A nanobody against the helical face of dihydroneopterin aldolase

A surface that mixes oily side chains with charged ones poses an awkward chemical problem: a binder has to cover the oily parts without stranding the charges away from water. This site on bacterial dihydroneopterin aldolase was such a surface, mostly helical, with leucine, isoleucine and phenylalanine among acidic and basic neighbours. Nothing was tested at the bench, so all structures and binding effects here are a model's predictions.

The target sequence: MKIFFEGLELETIIGLWDWERKEKRIILCDCIVEFDYQKSDAIEDTINYADLATSFRKIAQDQSYYLLERLLEDLKTFMHENIPQLLAYQIKLTKIDVLEHAKCCGVEDTWSKSNKHSI

The starting nanobody: QVQLQESGGGLVQAGGSLRLSCAASGSTFPIAAMDWDRQAPGKQRELVATIFSNGFTYYADSVKGRFTISRDNAKNTVYLQMNSLKPEDTAVYYCNAETEDDDGYYYNYWGQGTQVTVSS

Structure prediction before any mutation:
């Protein structure tokens, strides 16, 4: 099963410049998570996008970063540590109005649980 | 309206362990997350650990692998097990509860703090 959210606003201090360190800014997060869904009525056997989104927002809000890659790594690590049924994800973080000649820039990573064996 | 009572702080030698407790009472809204934060003298308050209502956890890099946050829903209490303590862990530790009301506004409630002192 896949759950997802797009355009999630993460409020955090991010960047190297002095003005970036003074106040929080909005980073946009797009995330797709695939997990092994067990058809049960037990709440611990499911993951909902609202809980994941709330967790991502709180992590970003409670921390500060120099590099967007560091925030991405925190969110990836959070998913690995909290989602034992995790099969795959795609996550993208977007900064707006950072480059003079681009609408946005960002980082993106994908991961999938390896089922492949050598040979 | 939420009241938080921390306990379990104290003086411990480096390499030792402590267990902090935070009992919550008085809320009419669901608690979305509970945090432990700390503030050392002359430093800004920093997040230590979070436990979310669904059981997700988050740890700051400086404590990962040494500290464990947990919750007892029957007692409405959150714990911080602190192992392998270092002098750098010396701080006042604060419990925080975040609630969300029906309109989607978040409110934060803080305890008074408990002192943890790690001697070398």
């Amino acid at each position: 099963m896949k759950i997802f959210f797009e355009g999630l606003e993460l409020e955090t201090i991010i960047g190297l410049w002095d003005w970036e360190r003074k106040e929080k800014r909005i980073i946009l997060c797009d995330c797709i998570v695939e997990f092994d869904y067990q058809k049960s009525d037990a709440i611990e056997d499911t993951i909902n996008y609202a809980d994941l989104a709330t967790s991502f927002r709180k992590i970003a809000q409670d921390q500060s970063y120099y590099l967007l890659e560091r925030l991405l790594e925190d969110l990836k690590t959070f998913m690995h540590e909290n989602i034992p049924q995790l099969l795959a994800y795609q996550i993208k973080l977007t900064k707006i109005d950072v480059l003079e000649h681009a609408k946005c820039c960002g980082v993106e990573d994908t991961w999938s649980k390896s089922n492949k064996h050598s040979i | 309206q939420v009241q938080l009572q921390e306990s379990g702080g104290g003086l411990v030698q480096a390499g030792g362990s402590l267990r902090l407790s935070c009992a919550a009472s008085g809320s009419t809204f669901p608690i979305a997350a509970m945090d432990w934060d700390r503030q050392a003298p002359g430093k800004q308050r920093e997040l230590v650990a979070t436990i979310f209502s669904n059981g997700f956890t988050y740890y700051a890099d400086s404590v990962k692998g040494r500290f464990t946050i947990s919750r007892d829903n029957a007692k409405n209490t959150v714990y911080l097990q602190m192992n392998s303590l270092k002098p750098e862990d010396t701080a006042v530790y604060y419990c925080n509860a975040e609630t969300e009301d029906d309109d989607g506004y978040y409110y934060n409630y803080w305890g008074q703090g408990t002192q943890v002192t790690v001697s070398s």

Numbering runs sequentially along each chain, without an antibody scheme. The nanobody initially leaned on its CDR2 loop, whose Phe52, Phe56 and Tyr58 all touched the target's Phe78. A script chose the replacements, applying each set to the current lead, which at first was the starting design.

The p.Phe52Tyr, p.Asn54Asp, p.Thr57Gly and p.Tyr106Val variant was predicted to bind far worse. It could not be placed reliably on the target. The first three positions had contacted the target from CDR2, while Tyr106 in CDR3 only grazed target Arg57. Asp54 would have put a negative charge beside target Asp51, a plausible liability, though no single replacement could be blamed.

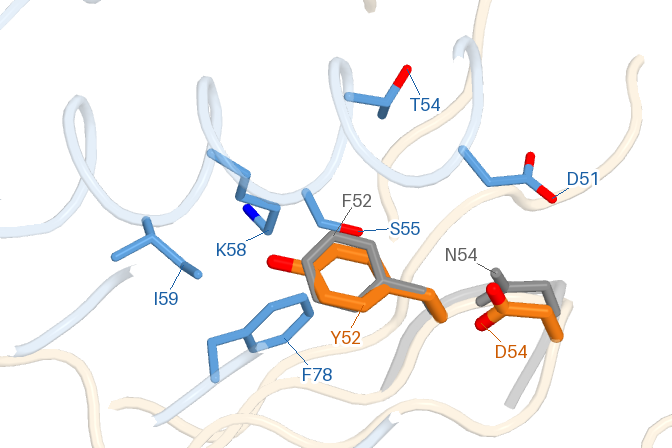
The p.Phe52Tyr and p.Asn54Asp replacements overlaid on the earlier pose near target Asp51, Ser55, Lys58 and Phe78, with old side chains gray, new ones orange and target residues blue. Only one of the repeated predictions is pictured each time, with dashes for its possible hydrogen bonds; a bond that most other predictions lack is treated as absent in the text.

As a variant of the current lead, p.Asn54Ile was a far weaker binder in the model. Asn54 had hydrogen-bonded to target Asp51, and with isoleucine no dependable pose emerged. Isoleucine is similar in size but its side chain cannot donate a hydrogen bond, suggesting that this carboxylate needed a polar partner.

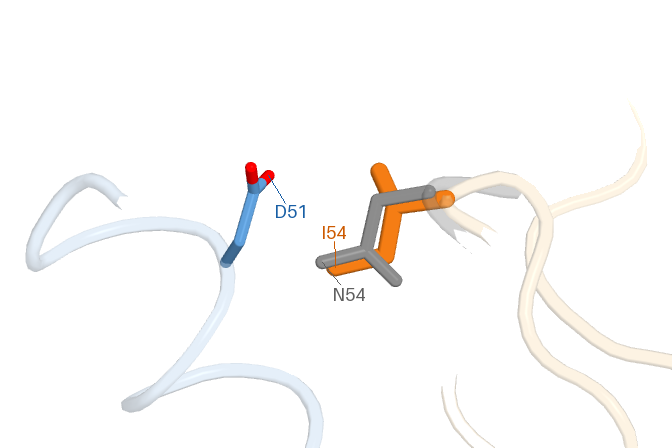
The p.Asn54Ile replacement beside target Asp51.

All told, the p.Ala33Leu, p.Asn54Phe, p.Phe56Leu and p.Tyr58Ser variant was expected to bind far more weakly. Its position on the target was uncertain. It enlarged a small CDR1 residue resting against target Lys58, removed the donor to Asp51 and gave up both rings that had shared Phe78 with the binder's Phe52. Any of these could have mattered.

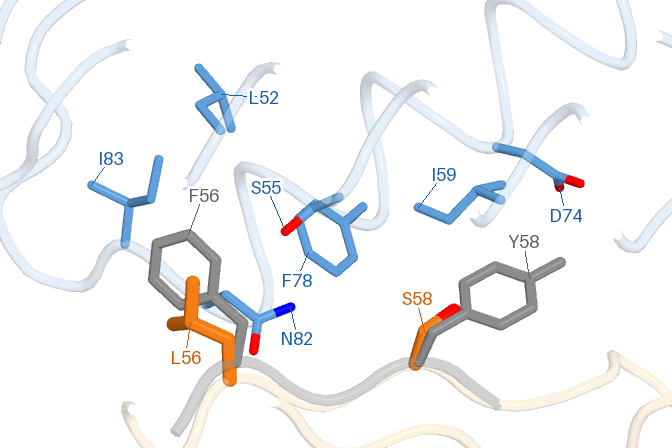
The p.Phe56Leu and p.Tyr58Ser replacements overlaid on the earlier pose near target Leu52, Ile59, Asp74 and Phe78.

The p.Phe56Trp and p.Tyr58Phe variant was compared with the current lead, and its predicted binding was far better. Phe56 had touched target Leu52, Phe78 and Asn82. Tryptophan kept those, reached Ile47, Asp51 and Ile83, and hydrogen-bonded to the backbone of Asn82. Phe58 lost tyrosine's hydrogen bond to target Asp74 but lay against that residue, as well as Ile59, Gln63 and Phe78. The larger indole probably filled its hydrophobic patch more completely, although the two replacements shared the credit. Both were carried forward.

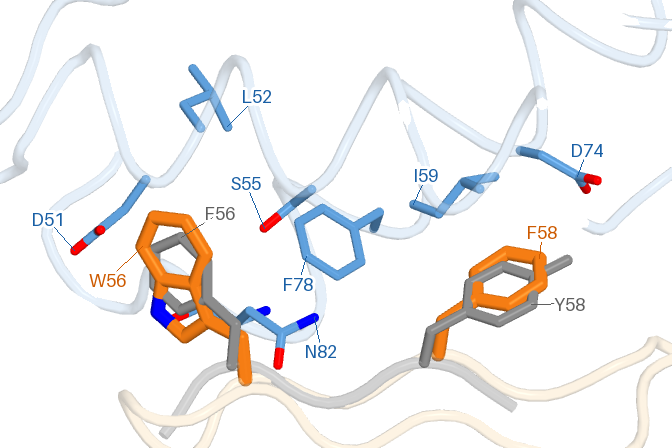
The p.Phe56Trp and p.Tyr58Phe replacements among target Leu52, Ile59, Asp74, Phe78 and Asn82.

With p.Phe52Ile, p.Asn54Arg, p.Trp56Phe and p.Phe58His, the modelled nanobody bound much less readily. No trustworthy complex was found. All three CDR2 rings had been removed, shrunk or made more polar. Arginine could in principle pair with target Asp51, but any such benefit did not rescue this combination.

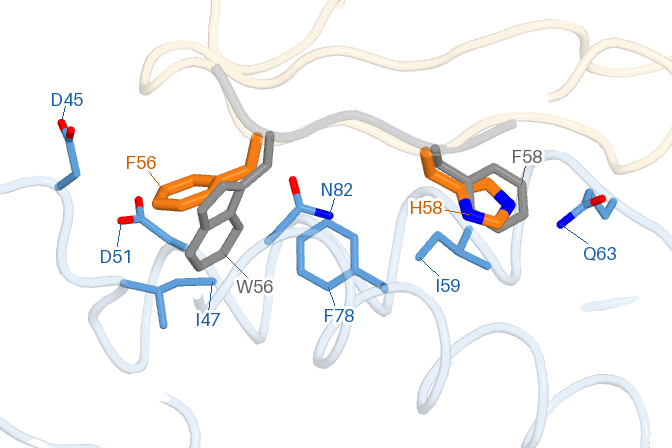
The p.Trp56Phe and p.Phe58His replacements near target Ile47, Ile59, Gln63, Phe78 and Asn82.

Together, p.Thr28Ser, p.Asn54Gly, p.Trp56Phe and p.Phe58Tyr severely compromised predicted affinity. The model could not settle on a binding mode. Thr28 in CDR1 had no stable contact, and positions 56 and 58 merely returned to their starting residues, which had supported a pose. That cast suspicion on glycine, which removed the side chain bonded to target Asp51 and may have loosened the loop.

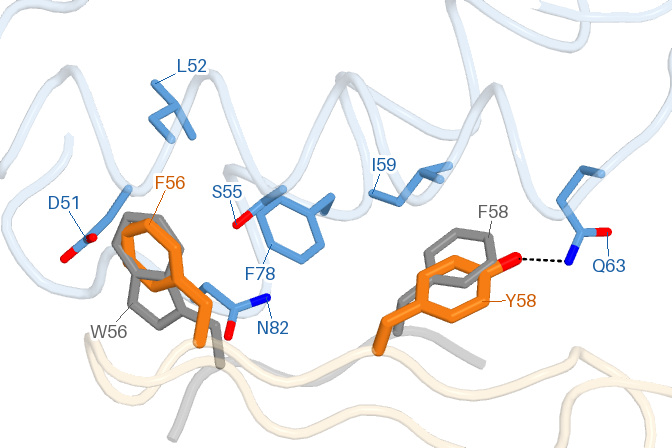
The p.Trp56Phe and p.Phe58Tyr replacements near target Leu52, Ile59, Gln63, Phe78 and Asn82.

The p.Asn54Tyr and p.Trp56Leu variant bound far worse, by the model's estimate. It too lacked a credible placement. Tyrosine can donate a hydrogen bond, but from much farther out than asparagine, and leucine offered neither the indole's breadth nor its donor for the backbone of target Asn82.

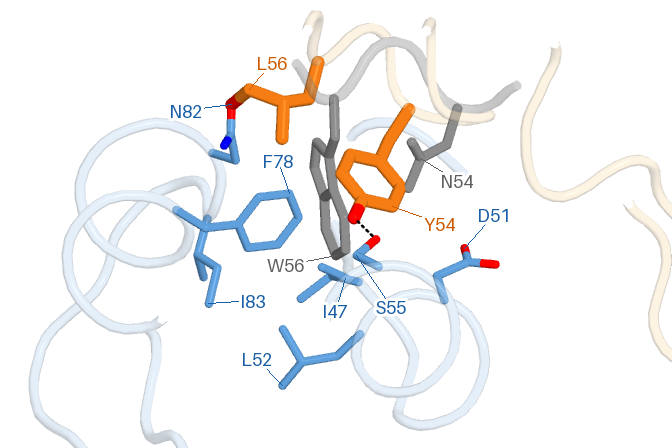
The p.Asn54Tyr and p.Trp56Leu replacements near target Ile47, Asp51, Leu52, Phe78 and Asn82.

Set against the current lead, p.Phe52Asn was a far weaker predicted binder. The phenyl ring had rested on target Ser55, Lys58 and Phe78, whereas asparagine kept only a hydrogen bond to Ser55. The pose moved, and the binder's Thr50 came away from Lys58. One polar bond was apparently a poor trade for a ring that covered the hydrocarbon stem of a lysine and met another aromatic.

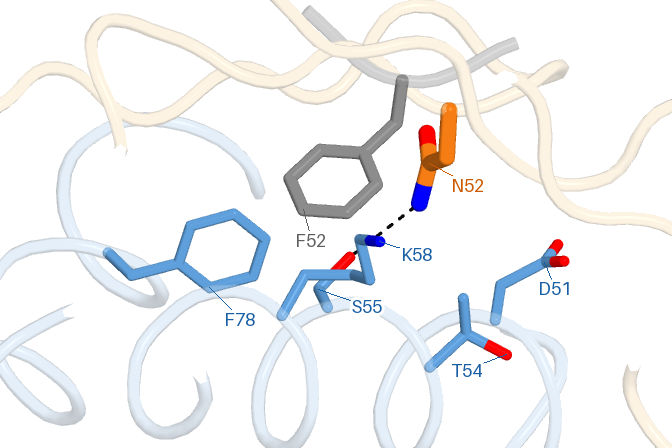
The p.Phe52Asn replacement near target Ser55, Lys58 and Phe78.

Overall, the p.Trp56Phe, p.Phe58Tyr, p.Tyr105Arg and p.Asn108Asp variant was computed to bind far more weakly. Phe56 retained target Ile47, Phe78 and Asn82 but lost Asp51, Leu52, Ile83 and the backbone bond. Tyr58 hydrogen-bonded to target Gln63 and Asp74, evidently without making up the deficit. In CDR3, position 105 had no lasting contact either way, and position 108 lost a faint touch on target Lys58. Undoing the CDR2 pair seemed the likeliest cause.

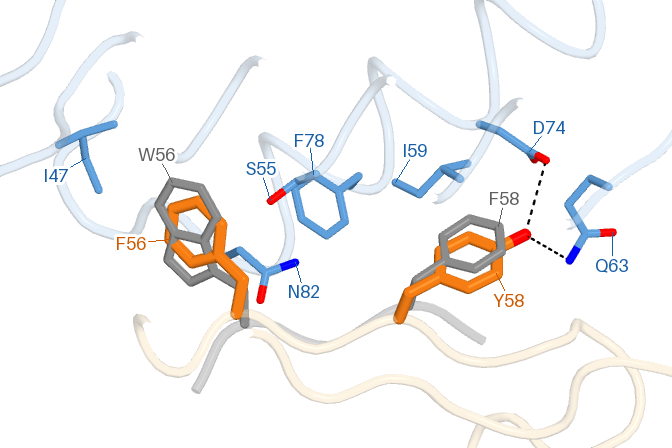
The p.Trp56Phe and p.Phe58Tyr replacements near target Ile47, Gln63, Asp74, Phe78 and Asn82.

The p.Trp56Ser variant was weighed against the current lead, and its modelled binding was far worse. No reliable pose remained. Serine was too small to span the target surface from Ile47 and Leu52 to Phe78 and Ile83, so this lone replacement suggested that the tryptophan was an anchor.

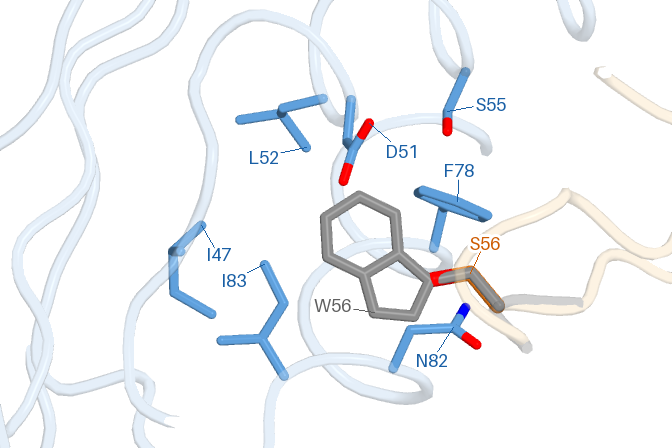
The p.Trp56Ser replacement overlaid on the earlier pose near target Ile47, Leu52, Phe78, Asn82 and Ile83.

Carrying p.Phe58Met, the nanobody was expected to bind much less readily. Methionine still touched target Ile59 and Phe78 but missed Gln63 and Asp74, and the binder's framework Leu47 lost target Asp62. Small packing gains at the binder's Asn54 and Trp56 did not compensate. Hydrophobicity alone seemed insufficient without a broad, flat ring.

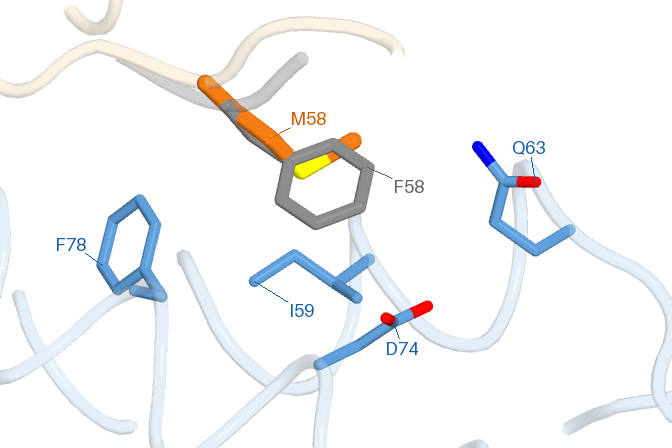
The p.Phe58Met replacement among target Ile59, Gln63, Asp74 and Phe78.

The p.Ala32Ser replacement boosted predicted affinity. Neither residue at this CDR1 position made a persistent contact with the target, so the contacts did not explain the gain. The serine was carried forward.

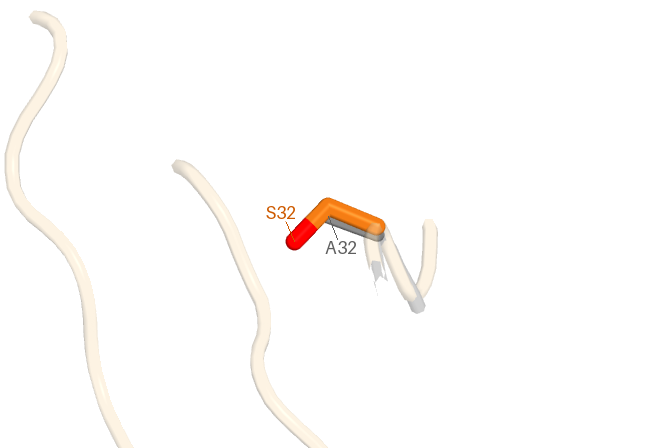
The p.Ala32Ser replacement, with no target residue close enough to be drawn.

The p.Thr28Ser, p.Asp35Ser, p.Tyr105Arg and p.Tyr107Thr variant bound better, according to the model. Of these positions, only 35 in CDR1 touched the target consistently. Its aspartate had formed a salt bridge with target Lys58 while sitting close to the like charge of Asp62. Serine gave up both and merely brushed the lysine, which gained hydrogen bonds from Asn96 and Asn108 in CDR3. The binder's Leu47 also reached target Gln63. Relieving the repulsion while finding the lysine new partners may have helped, but p.Asp35Ser was never tried alone. All four replacements joined the current lead.

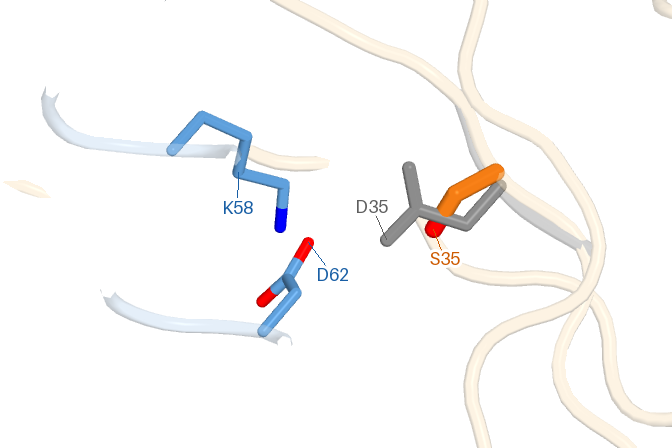
The p.Asp35Ser replacement near target Lys58 and Asp62.

As a variant of this lead, the combination of p.Phe52Glu, p.Trp56Tyr, p.Phe58Trp and p.Tyr106Trp was a far weaker binder in the prediction. Its placement was unresolved. It put a charge where a ring had met target Phe78, resized the other two CDR2 rings and enlarged the residue resting on target Arg57. Their separate effects could not be untangled.

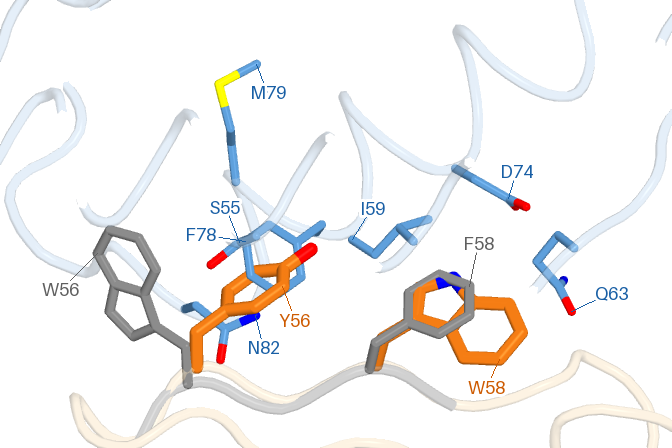
The p.Trp56Tyr and p.Phe58Trp replacements overlaid on the earlier pose near target Ile59, Gln63, Asp74, Phe78 and Asn82.

On balance, the p.Phe58Ile variant was predicted to bind more weakly. Like methionine, isoleucine kept target Ile59 and Phe78 and lost Gln63 and Asp74. The binder's Ala33 and Leu47 slipped off target Lys58 and Asp62 respectively, though its Tyr106 gained a hydrogen bond to target Thr54. Again, an aliphatic side chain appeared to cover too little.

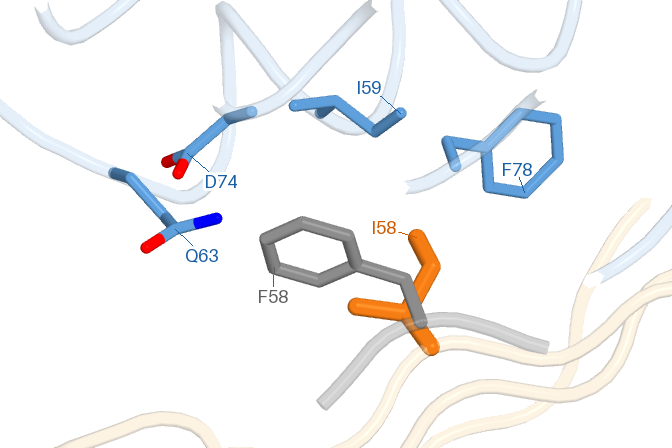
The p.Phe58Ile replacement among target Ile59, Gln63, Asp74 and Phe78.

The p.Ala33Pro, p.Thr50Asp, p.Phe52Tyr and p.Asn54Thr variant was compared with the current lead, and its computed binding was far worse. The model offered no convincing arrangement. Proline could have strained CDR1, Asp50 brought acid back near target Asp62, Tyr52 added a hydroxyl to a packed ring, and Thr54 shortened the partner of target Asp51. None was tested separately.

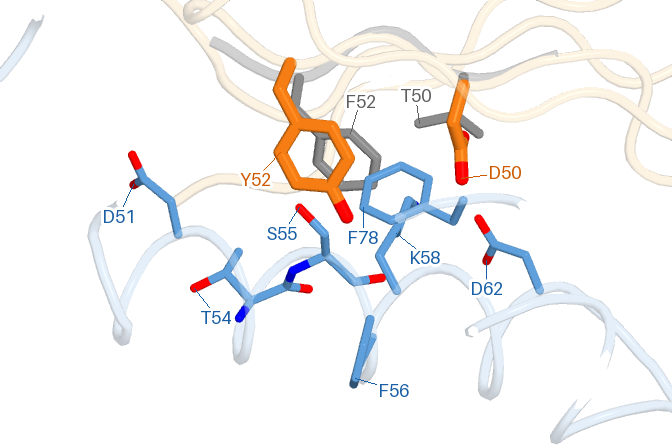
The p.Phe52Tyr and p.Thr50Asp replacements overlaid on the earlier pose near target Ser55, Lys58, Asp62 and Phe78.

The best design therefore combined p.Thr28Ser, p.Ala32Ser, p.Asp35Ser, p.Phe56Trp, p.Tyr58Phe, p.Tyr105Arg and p.Tyr107Thr. It was predicted to bind far better than the starting nanobody, with a confidently modelled interface.

Its sequence: QVQLQESGGGLVQAGGSLRLSCAASGSSFPISAMSWDRQAPGKQRELVATIFSNGWTFYADSVKGRFTISRDNAKNTVYLQMNSLKPEDTAVYYCNAETEDDDGRYTNYWGQGTQVTVSS

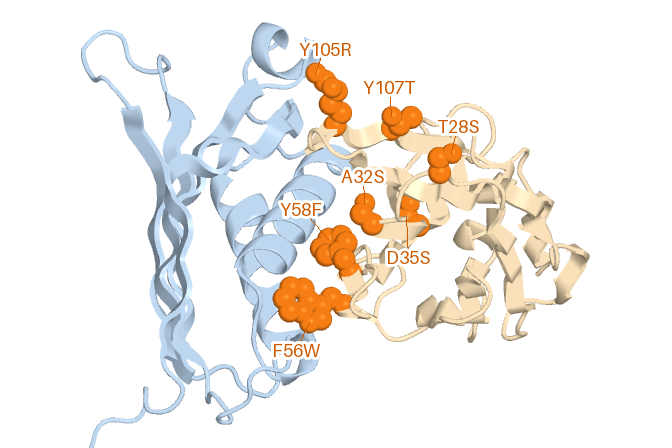
The whole final complex, with the target pale blue, the binder pale orange and side chains that differ from the start shown as orange spheres.

For this target, the predictions favor three CDR2 rings around its Phe78: phenylalanine at binder position 52, tryptophan at 56 to fill the hydrophobic patch and bond to the backbone of target Asn82, and phenylalanine at 58 to stretch from target Ile59 to Asp74. They also favor asparagine at 54 facing target Asp51. Every variant that changed it lost a dependable pose, although only isoleucine was tried alone.

Around that core, the final model paired the binder's Glu98 with target Arg57 and Lys58, gave the same lysine hydrogen bonds from Asn96 and Asn108, and formed framework salt bridges from Asp61 to target Arg70 and from Lys64 to target Glu81. Those binder residues were not tested individually. The predictions argue against small polar residues at 52 or 56, aliphatic ones at 58 and, more tentatively, an acid close to target Asp62.